Side-chain replacements in a minibinder against YgiN

The target is the quinol monooxygenase YgiN from an unclassified Mesorhizobium.

Target sequence: MMFIANLLARAETVDQVRDILIDLTRQTSAEPGAVSYHAAQSTSDPTHFNVVEQYRDHAAWESHMASPHVRDALSAFNYLLREPPAATAFEVFAEYMAAPADSRAI

Starting binder sequence: SLPELPDPDAENAEEAMEILRAYVEEVRAAGEDGEAEVQALVRAQAAVLREQGVDLADFYIFAMRVLNQ

Backbone model:
């Protein structure tokens, strides 16, 4: 179950938004239901961020949304973003994750 | 058909969530998805409340949850 979030920082808050997303990524990695979490910044507009998130199921996403780290981040974003954060759900119908050919030598 | 968008006249986050919940219920009772209209309401209401210094974390969490039920 995938969600894609859009975050539009103000020009003067880009670094603060980026730092919050780094911390949010770290804290989300500790959630047992989080499969992957990618925070990314646009290469053409540094105020534009996306978060691409995957959870095992809907209940795992509900637990993420109820967590203190999500609430704290959204509270901080109220003064840092120029528009409300938005997230849209997607059904993953095909996926691939490249890994080093042998990152665990026997 | 989609119900008409309510005015974004809430004075706090709790009122905003009540207005949004009522609109979502109306949209779903009409058999509509209404995602774009719900997001437009969230945007309009947030703009008003942010100018007033209201913390919108609970409103955003609520909005994202109802859109992705």
């Amino acid at each position: 179950m995938m969600f894609i979030a859009n975050l539009l920082a103000r020009a003067e808050t880009v670094d603060q938004v980026r730092d919050i997303l780094i911390d949010l990524t770290r804290q989300t990695s500790a959630e047992p239901g989080a499969v992957s979490y990618h925070a990314a910044q646009s290469t053409s507009d540094p105020t534009h961020f996306n978060v691409v998130e995957q959870y095992r199921d809907h209940a795992a996403w509900e637990s993420h949304m109820a967590s203190p780290h999500v609430r704290d981040a959204l509270s901080a974003f109220n003064y840092l973003l120029r528009e409300p954060p938005a997230a849209t759900a997607f059904e993953v119908f095909a996926e691939y994750m490249a890994a080093p050919a042998d990152s665990r030598a026997i | 058909s989609l119900p008409e968008l309510p005015d974004p006249d809430a004075e706090n986050a709790e009122e905003a969530m009540e207005i949004l919940r009522a609109y979502v219920e109306e949209v779903r009772a009409a058999g509509e998805d209404g995602e774009a209209e719900v997001q437009a309401l969230v945007r309009a209401q947030a703009a008003v409340l942010r100018e007033q210094g209201v913390d919108l974390a609970d409103f955003y969490i609520f909005a994202m949850r109802v859109l992705n039920q």

Nothing here is measured at the bench: every structure and every effect on binding is a model's prediction.

1. The first trial makes Y60->E in helix 3 of the starting binder. Benchmarked against this parent, meaning the best design so far, the variant ranks far lower for predicted binding. Y60 rests against the target's P84 and P85, whereas glutamate only grazes them and L74. Aromatic rings stack well on prolines, and a charged carboxylate is probably a poor substitute.

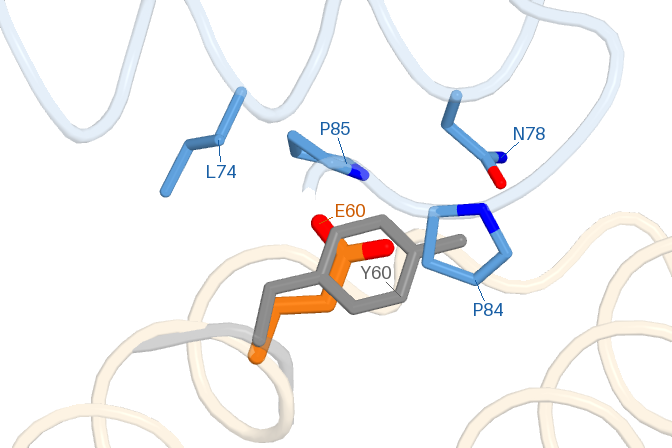
Y60->E, with the old side chain in gray, the new one in orange and target residues L74, N78, P84 and P85 in blue. The close-ups each come from a single predicted structure, whose polar contacts are dashed; the text goes by what most predictions agree on, which may be fewer bonds.

2. With R65->I in helix 3, predicted affinity sinks far below the parent's. R65 lies against the target's W61 and M65 and forms a salt bridge with its E62. The variant cannot be placed reliably, so its contacts are unknown, but isoleucine lacks the reach and charge needed for that bridge.

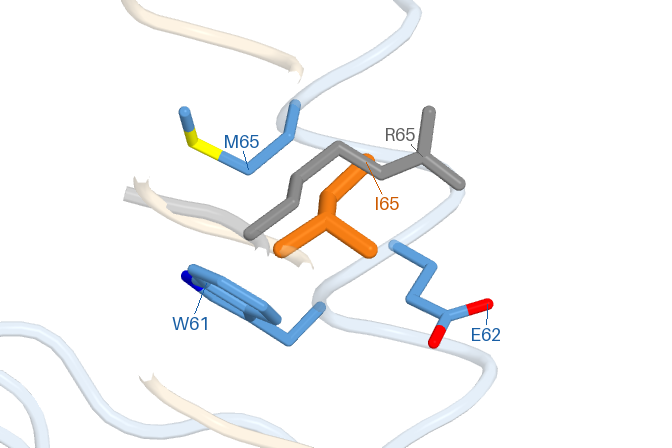
R65->I beside target residues W61, E62 and M65.

3. Introduced into helix 3, M64->F gives a computed affinity that is roughly conserved. Methionine touches the target's M65, L74 and A87; phenylalanine keeps M65 and exchanges the others for P85. One set of nonpolar contacts seems about as good as the other, and the parent keeps its methionine.

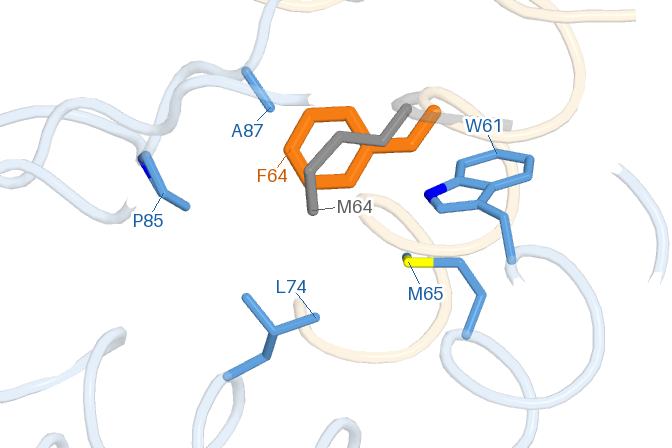
M64->F among target residues W61, M65, L74, P85 and A87.

4. The replacement V54->I, in the loop before helix 3, is a predicted regression from the parent. The V54 backbone hydrogen-bonds to the target's N78, which I54 hardly reaches. The binder shifts: its R50 gains contacts with target N78 and E83, but its D55, L56 and A57 lose theirs with S75, N78 and L74, respectively. Even one extra carbon may disturb how this loop sits.

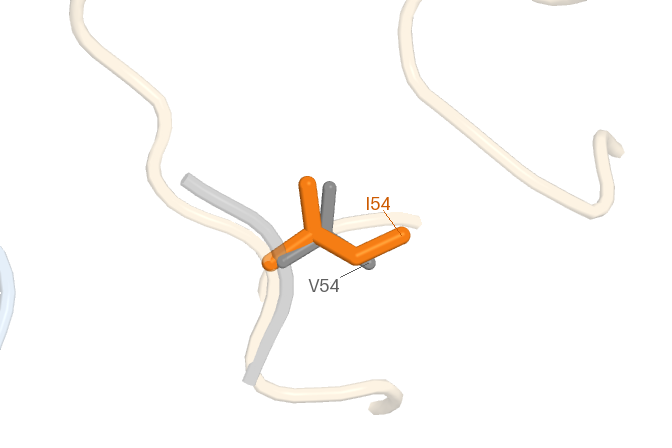
V54->I, with the old binder laid onto the new pose.

5. This trial combines D55->N in the loop with I61->L and N68->R in helix 3. Against the parent, the variant ranks far lower for predicted binding. In the parent, D55 hydrogen-bonds to target S75, I61 meets target M65, R71 and L74, and N68 lies against target F3, W61 and A89. No dependable bound structure emerges for the variant, and the loss cannot be assigned to one replacement.

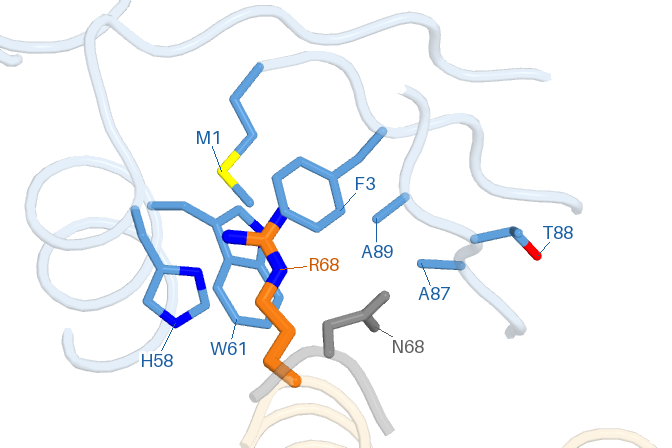
N68->R, with the variant laid onto the earlier design's pose, near target residues including F3, W61 and A89.

6. The D55->Y variant's affinity is expected to fall below the parent's. Tyrosine gives up the hydrogen bond to target S75, makes one to the L74 backbone and covers the target's F77, N78, P84 and P85. The binder moves, however, and its V54 and L56 lose their hold on N78. The new contacts apparently do not repay that rearrangement.

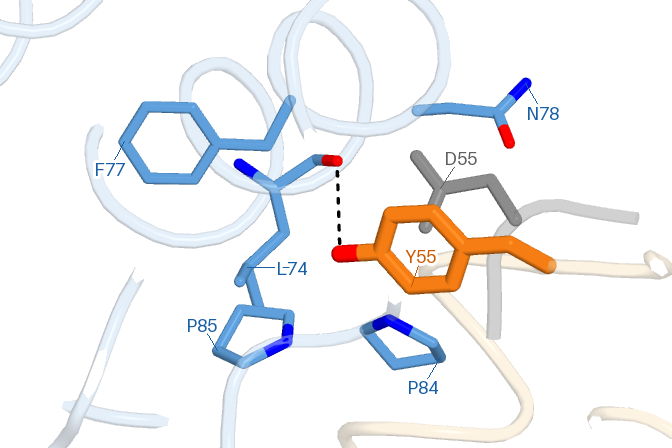
D55->Y, with the old binder laid onto the new pose, beside target residues L74, F77, N78, P84 and P85.

7. Introduced together, R50->W in helix 2 and Y60->Q and N68->I in helix 3 severely compromise modelled affinity. W50 trades a hydrogen bond to the target's R82 backbone for broad contact with N78 and L81 through P85. I68 stays against target F3 and W61 but loses the hydrogen bond to the A89 backbone. Q60 only brushes the target prolines, recalling trial 1, although its share of the loss is not isolated.

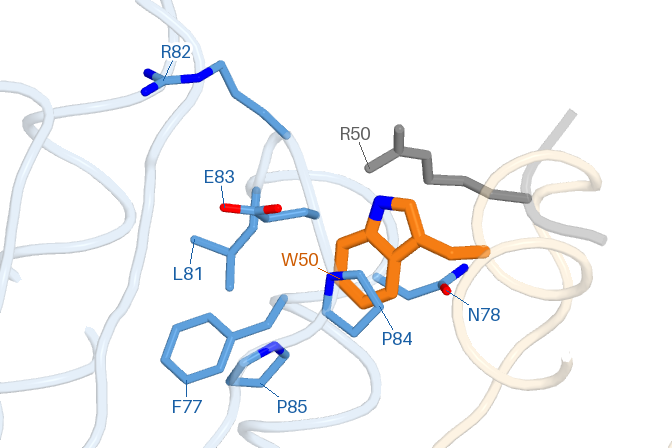
R50->W beside target residues F77, N78 and L81 through P85.

8. The replacement E35->D in helix 2 is a predicted improvement on the parent. E35 only skims the target's T88, and the shorter aspartate has no lasting target contact, so local contacts do not explain the gain. Elsewhere, binder L56 and N68 gain hydrogen bonds to target N78 and A87, respectively, while binder R50 loses its bond to R82. This variant becomes the parent.

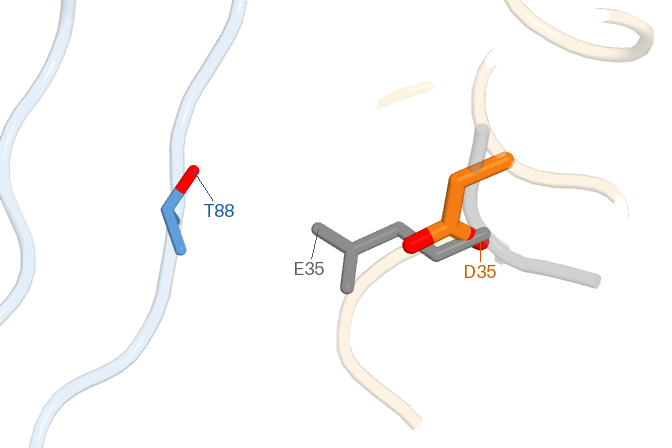
E35->D shown with target residue T88.

9. Next come E26->A in helix 1, D35->E in helix 2 and L56->W in helix 3. Compared with the parent, the variant ranks higher for predicted binding. Position 26 has no steady target contact before or after, and the restored E35 hydrogen-bonds to target T88. Where leucine meets only the target's N78, tryptophan keeps the backbone hydrogen bond, adds another bond to N78 and spreads over L74, F77, P84 and P85. Covering this largely nonpolar patch is a plausible source of the gain, though the trial does not isolate it. All three replacements are carried forward, undoing trial 8.

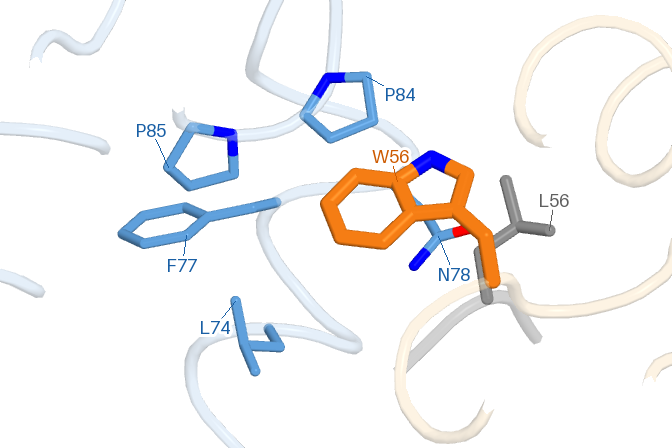
L56->W among target residues L74, F77, N78, P84 and P85.

10. With R43->N in helix 2, computed affinity drops far below that of the new parent. Both side chains touch the target's E83, but in the variant binder Q39 loses its hydrogen bond to the target's A87 backbone and leans on A86. Removing a positive charge near E83 may also matter, although the modest contact changes do not fully explain so large a fall.

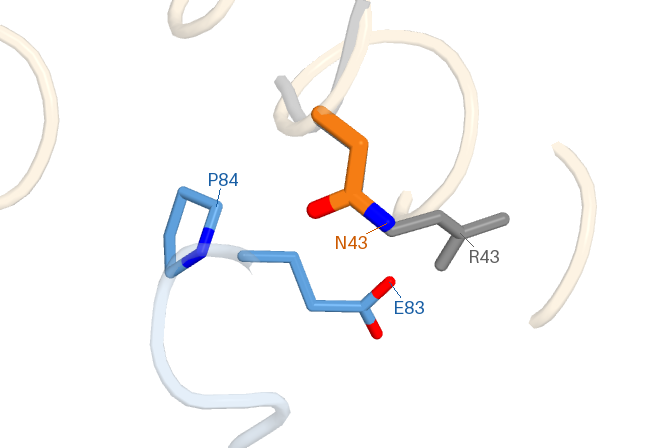
R43->N beside target residues E83 and P84.

11. Made together, E35->P, A57->L and N68->Q leave predicted affinity badly compromised. In the parent, E35 bonds to target T88, A57 sits against target R71 and L74, and N68 meets target F3 and W61. The variant's placement is too uncertain to read. Proline could distort helix 2 and leucine could crowd the interface, but neither is tested alone.

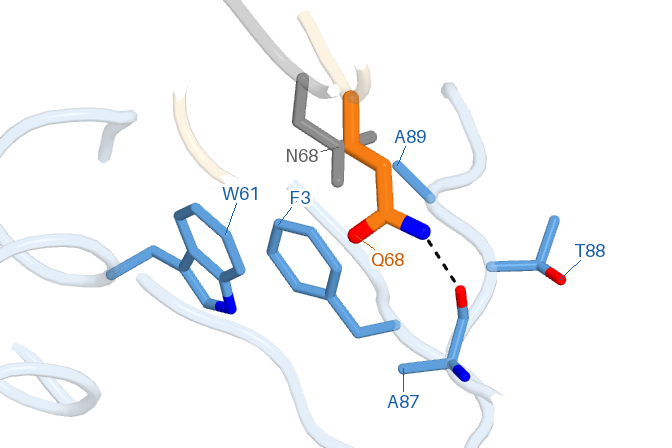
N68->Q with target residues F3, W61, A87, T88 and A89.

12. The replacement W56->K is a large predicted regression from the parent. Tryptophan spans the target's L74, F77, N78, P84 and P85, while the lysine variant yields no trustworthy binding arrangement. A flexible, charged chain is presumably ill suited to a patch previously covered by a broad, flat ring.

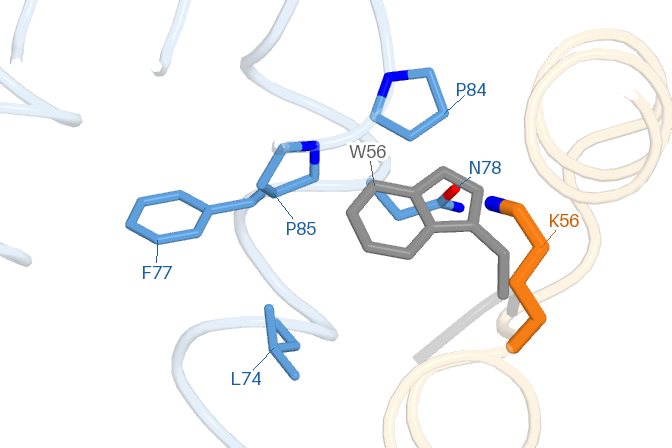
W56->K among target residues L74, F77, N78, P84 and P85.

13. This trial joins N12->T, in a binder loop, with W56->S and N68->Y. Set against the parent, the variant ranks lower for modelled binding. Position 12 makes no stable target contact in either form. S56 hydrogen-bonds to target N78 but loses all of tryptophan's packing, while Y68 keeps target F3 and W61 and adds T88 and A89. Helix 3 thus loses contact at one end and gains it at the other.

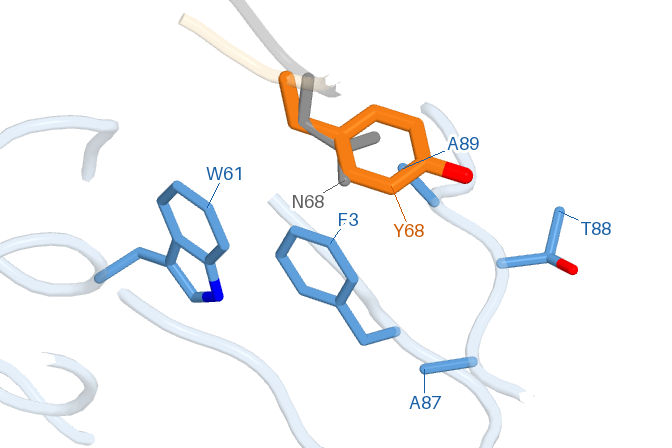
N68->Y with target residues F3, W61, A87, T88 and A89.

14. With W56->S alone, affinity is predicted to sink far below the parent's. Serine again offers only a hydrogen bond to target N78, suggesting that much of tryptophan's value lies in its ring. The milder loss in trial 13 implies that the other replacements there compensate in part. Y68 is the likelier contributor because it touches the target, but it is not separated from T12.

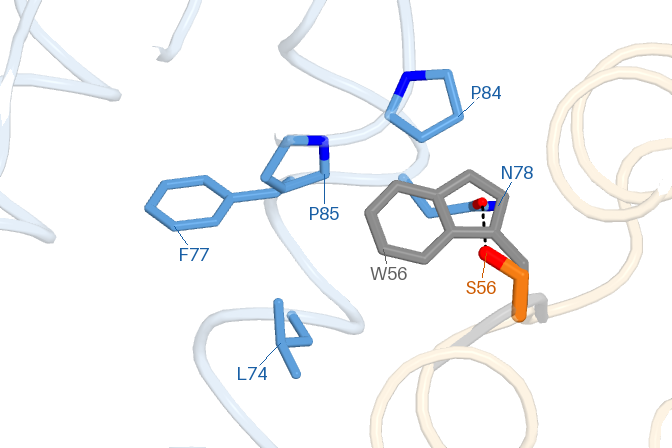
W56->S among target residues L74, F77, N78, P84 and P85.

15. Introduced into helix 3, A57->T gives a much weaker computed affinity. Alanine fits against the target's R71 and L74. Threonine keeps L74 and adds hydrogen bonds to N78 and the S75 backbone, but leaves R71, and binder D55 loses its salt bridge to that arginine. The branched side chain may be too bulky here, costing more than its hydrogen bonds return.

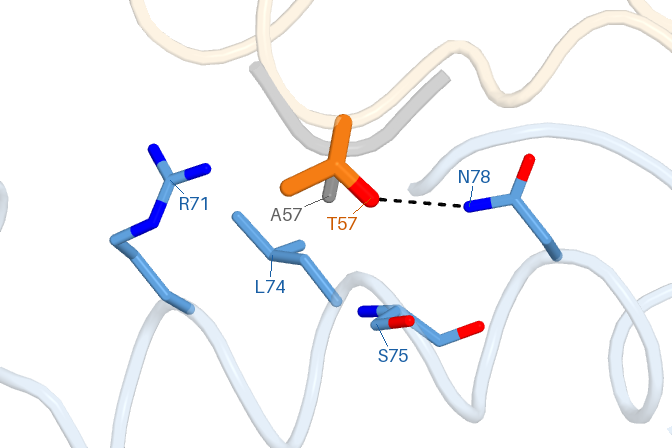
A57->T beside target residues R71, L74, S75 and N78.

16. The replacement W56->I marks a steep regression from the parent in predicted binding. Of the target patch under tryptophan, isoleucine reaches only P84, and binder Q39 and R43 lose their contacts with target A87 and E83. Taken with lysine and serine, this suggests that position 56 needs breadth as well as nonpolar character.

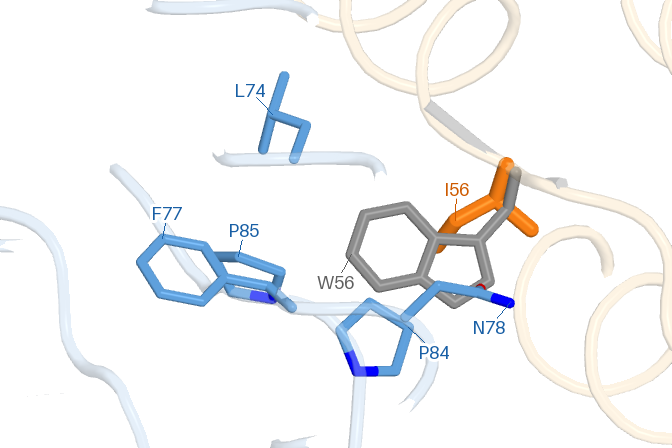
W56->I among target residues L74, F77, N78, P84 and P85.

17. Here R50->M, D58->E and N68->T come together. Benchmarked against the parent, the variant ranks far lower for predicted binding. Position 50 moves from the target's N78 and Y79 to L81 through P84. E58 keeps the charge of D58 but loses its salt bridge to target R71, and T68 adds hydrogen bonds to target H58 and W61. The lost bridge and the change at position 50 are both possible causes.

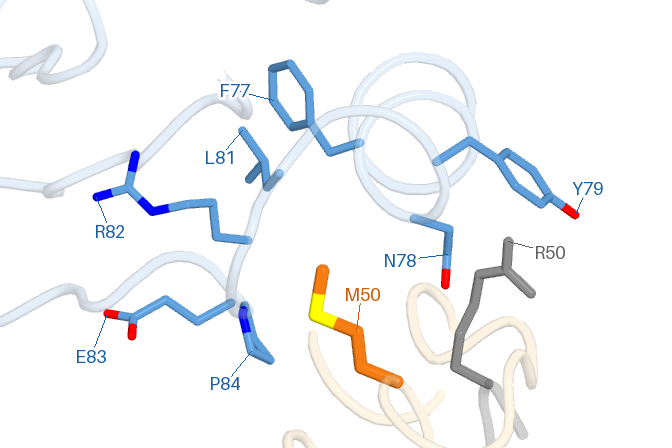
R50->M near target residues F77, N78, Y79 and L81 through P84.

18. With R50->W alone, expected affinity falls far below the parent's. Tryptophan keeps target N78, leaves Y79 and lies along L81 through P84, hydrogen-bonding to the R82 backbone. Meanwhile, binder Q39, R43 and Y60 lose contacts with target A87, E83 and P84, respectively. The large ring seems to gain its place at the expense of other binder residues.

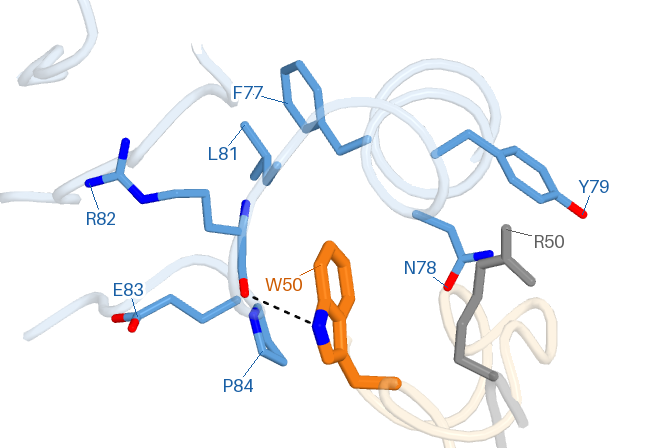
R50->W near target residues F77, N78, Y79 and L81 through P84.

The best design overall comes from trial 9 and ranks far above the start for predicted binding. Because position 35 returns to glutamate, its only net replacements are E26->A and L56->W.

Final binder sequence: SLPELPDPDAENAEEAMEILRAYVEAVRAAGEDGEAEVQALVRAQAAVLREQGVDWADFYIFAMRVLNQ

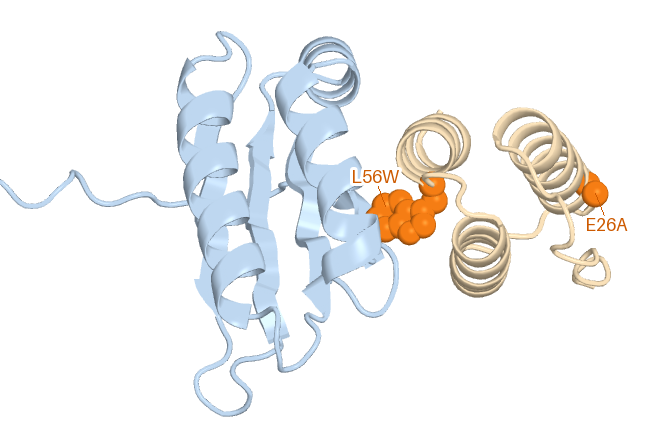
The whole final complex, with the target in pale blue, the binder in pale orange and the side chains that differ from the start as orange spheres.

Against this target, the predictions favor an interface carried by binder helix 3, with a broad aromatic ring at position 56 over the target's L74, F77, N78, P84 and P85, and another at 60 against the same prolines. They favor a small residue at 57 and an arginine at 65 that reaches target E62, while position 64 accepts methionine or phenylalanine in the starting binder. The best design also keeps a nonpolar I61, acidic D55 and D58 paired with target R71, and N68 against target F3 and W61, although positions 58, 61 and 68 are never varied alone. On helix 2, the predictions favor keeping arginine at 43 and 50.

They disfavor lysine or smaller side chains at 56, glutamate at 60, tryptophan at 50 and added bulk at 54, 55 or 57. Tyrosine at 55 reaches the same target patch as tryptophan at 56, yet shifts the binder and lowers predicted binding, so the patch seems best covered from a position that leaves the neighboring loop's hold on the target in place.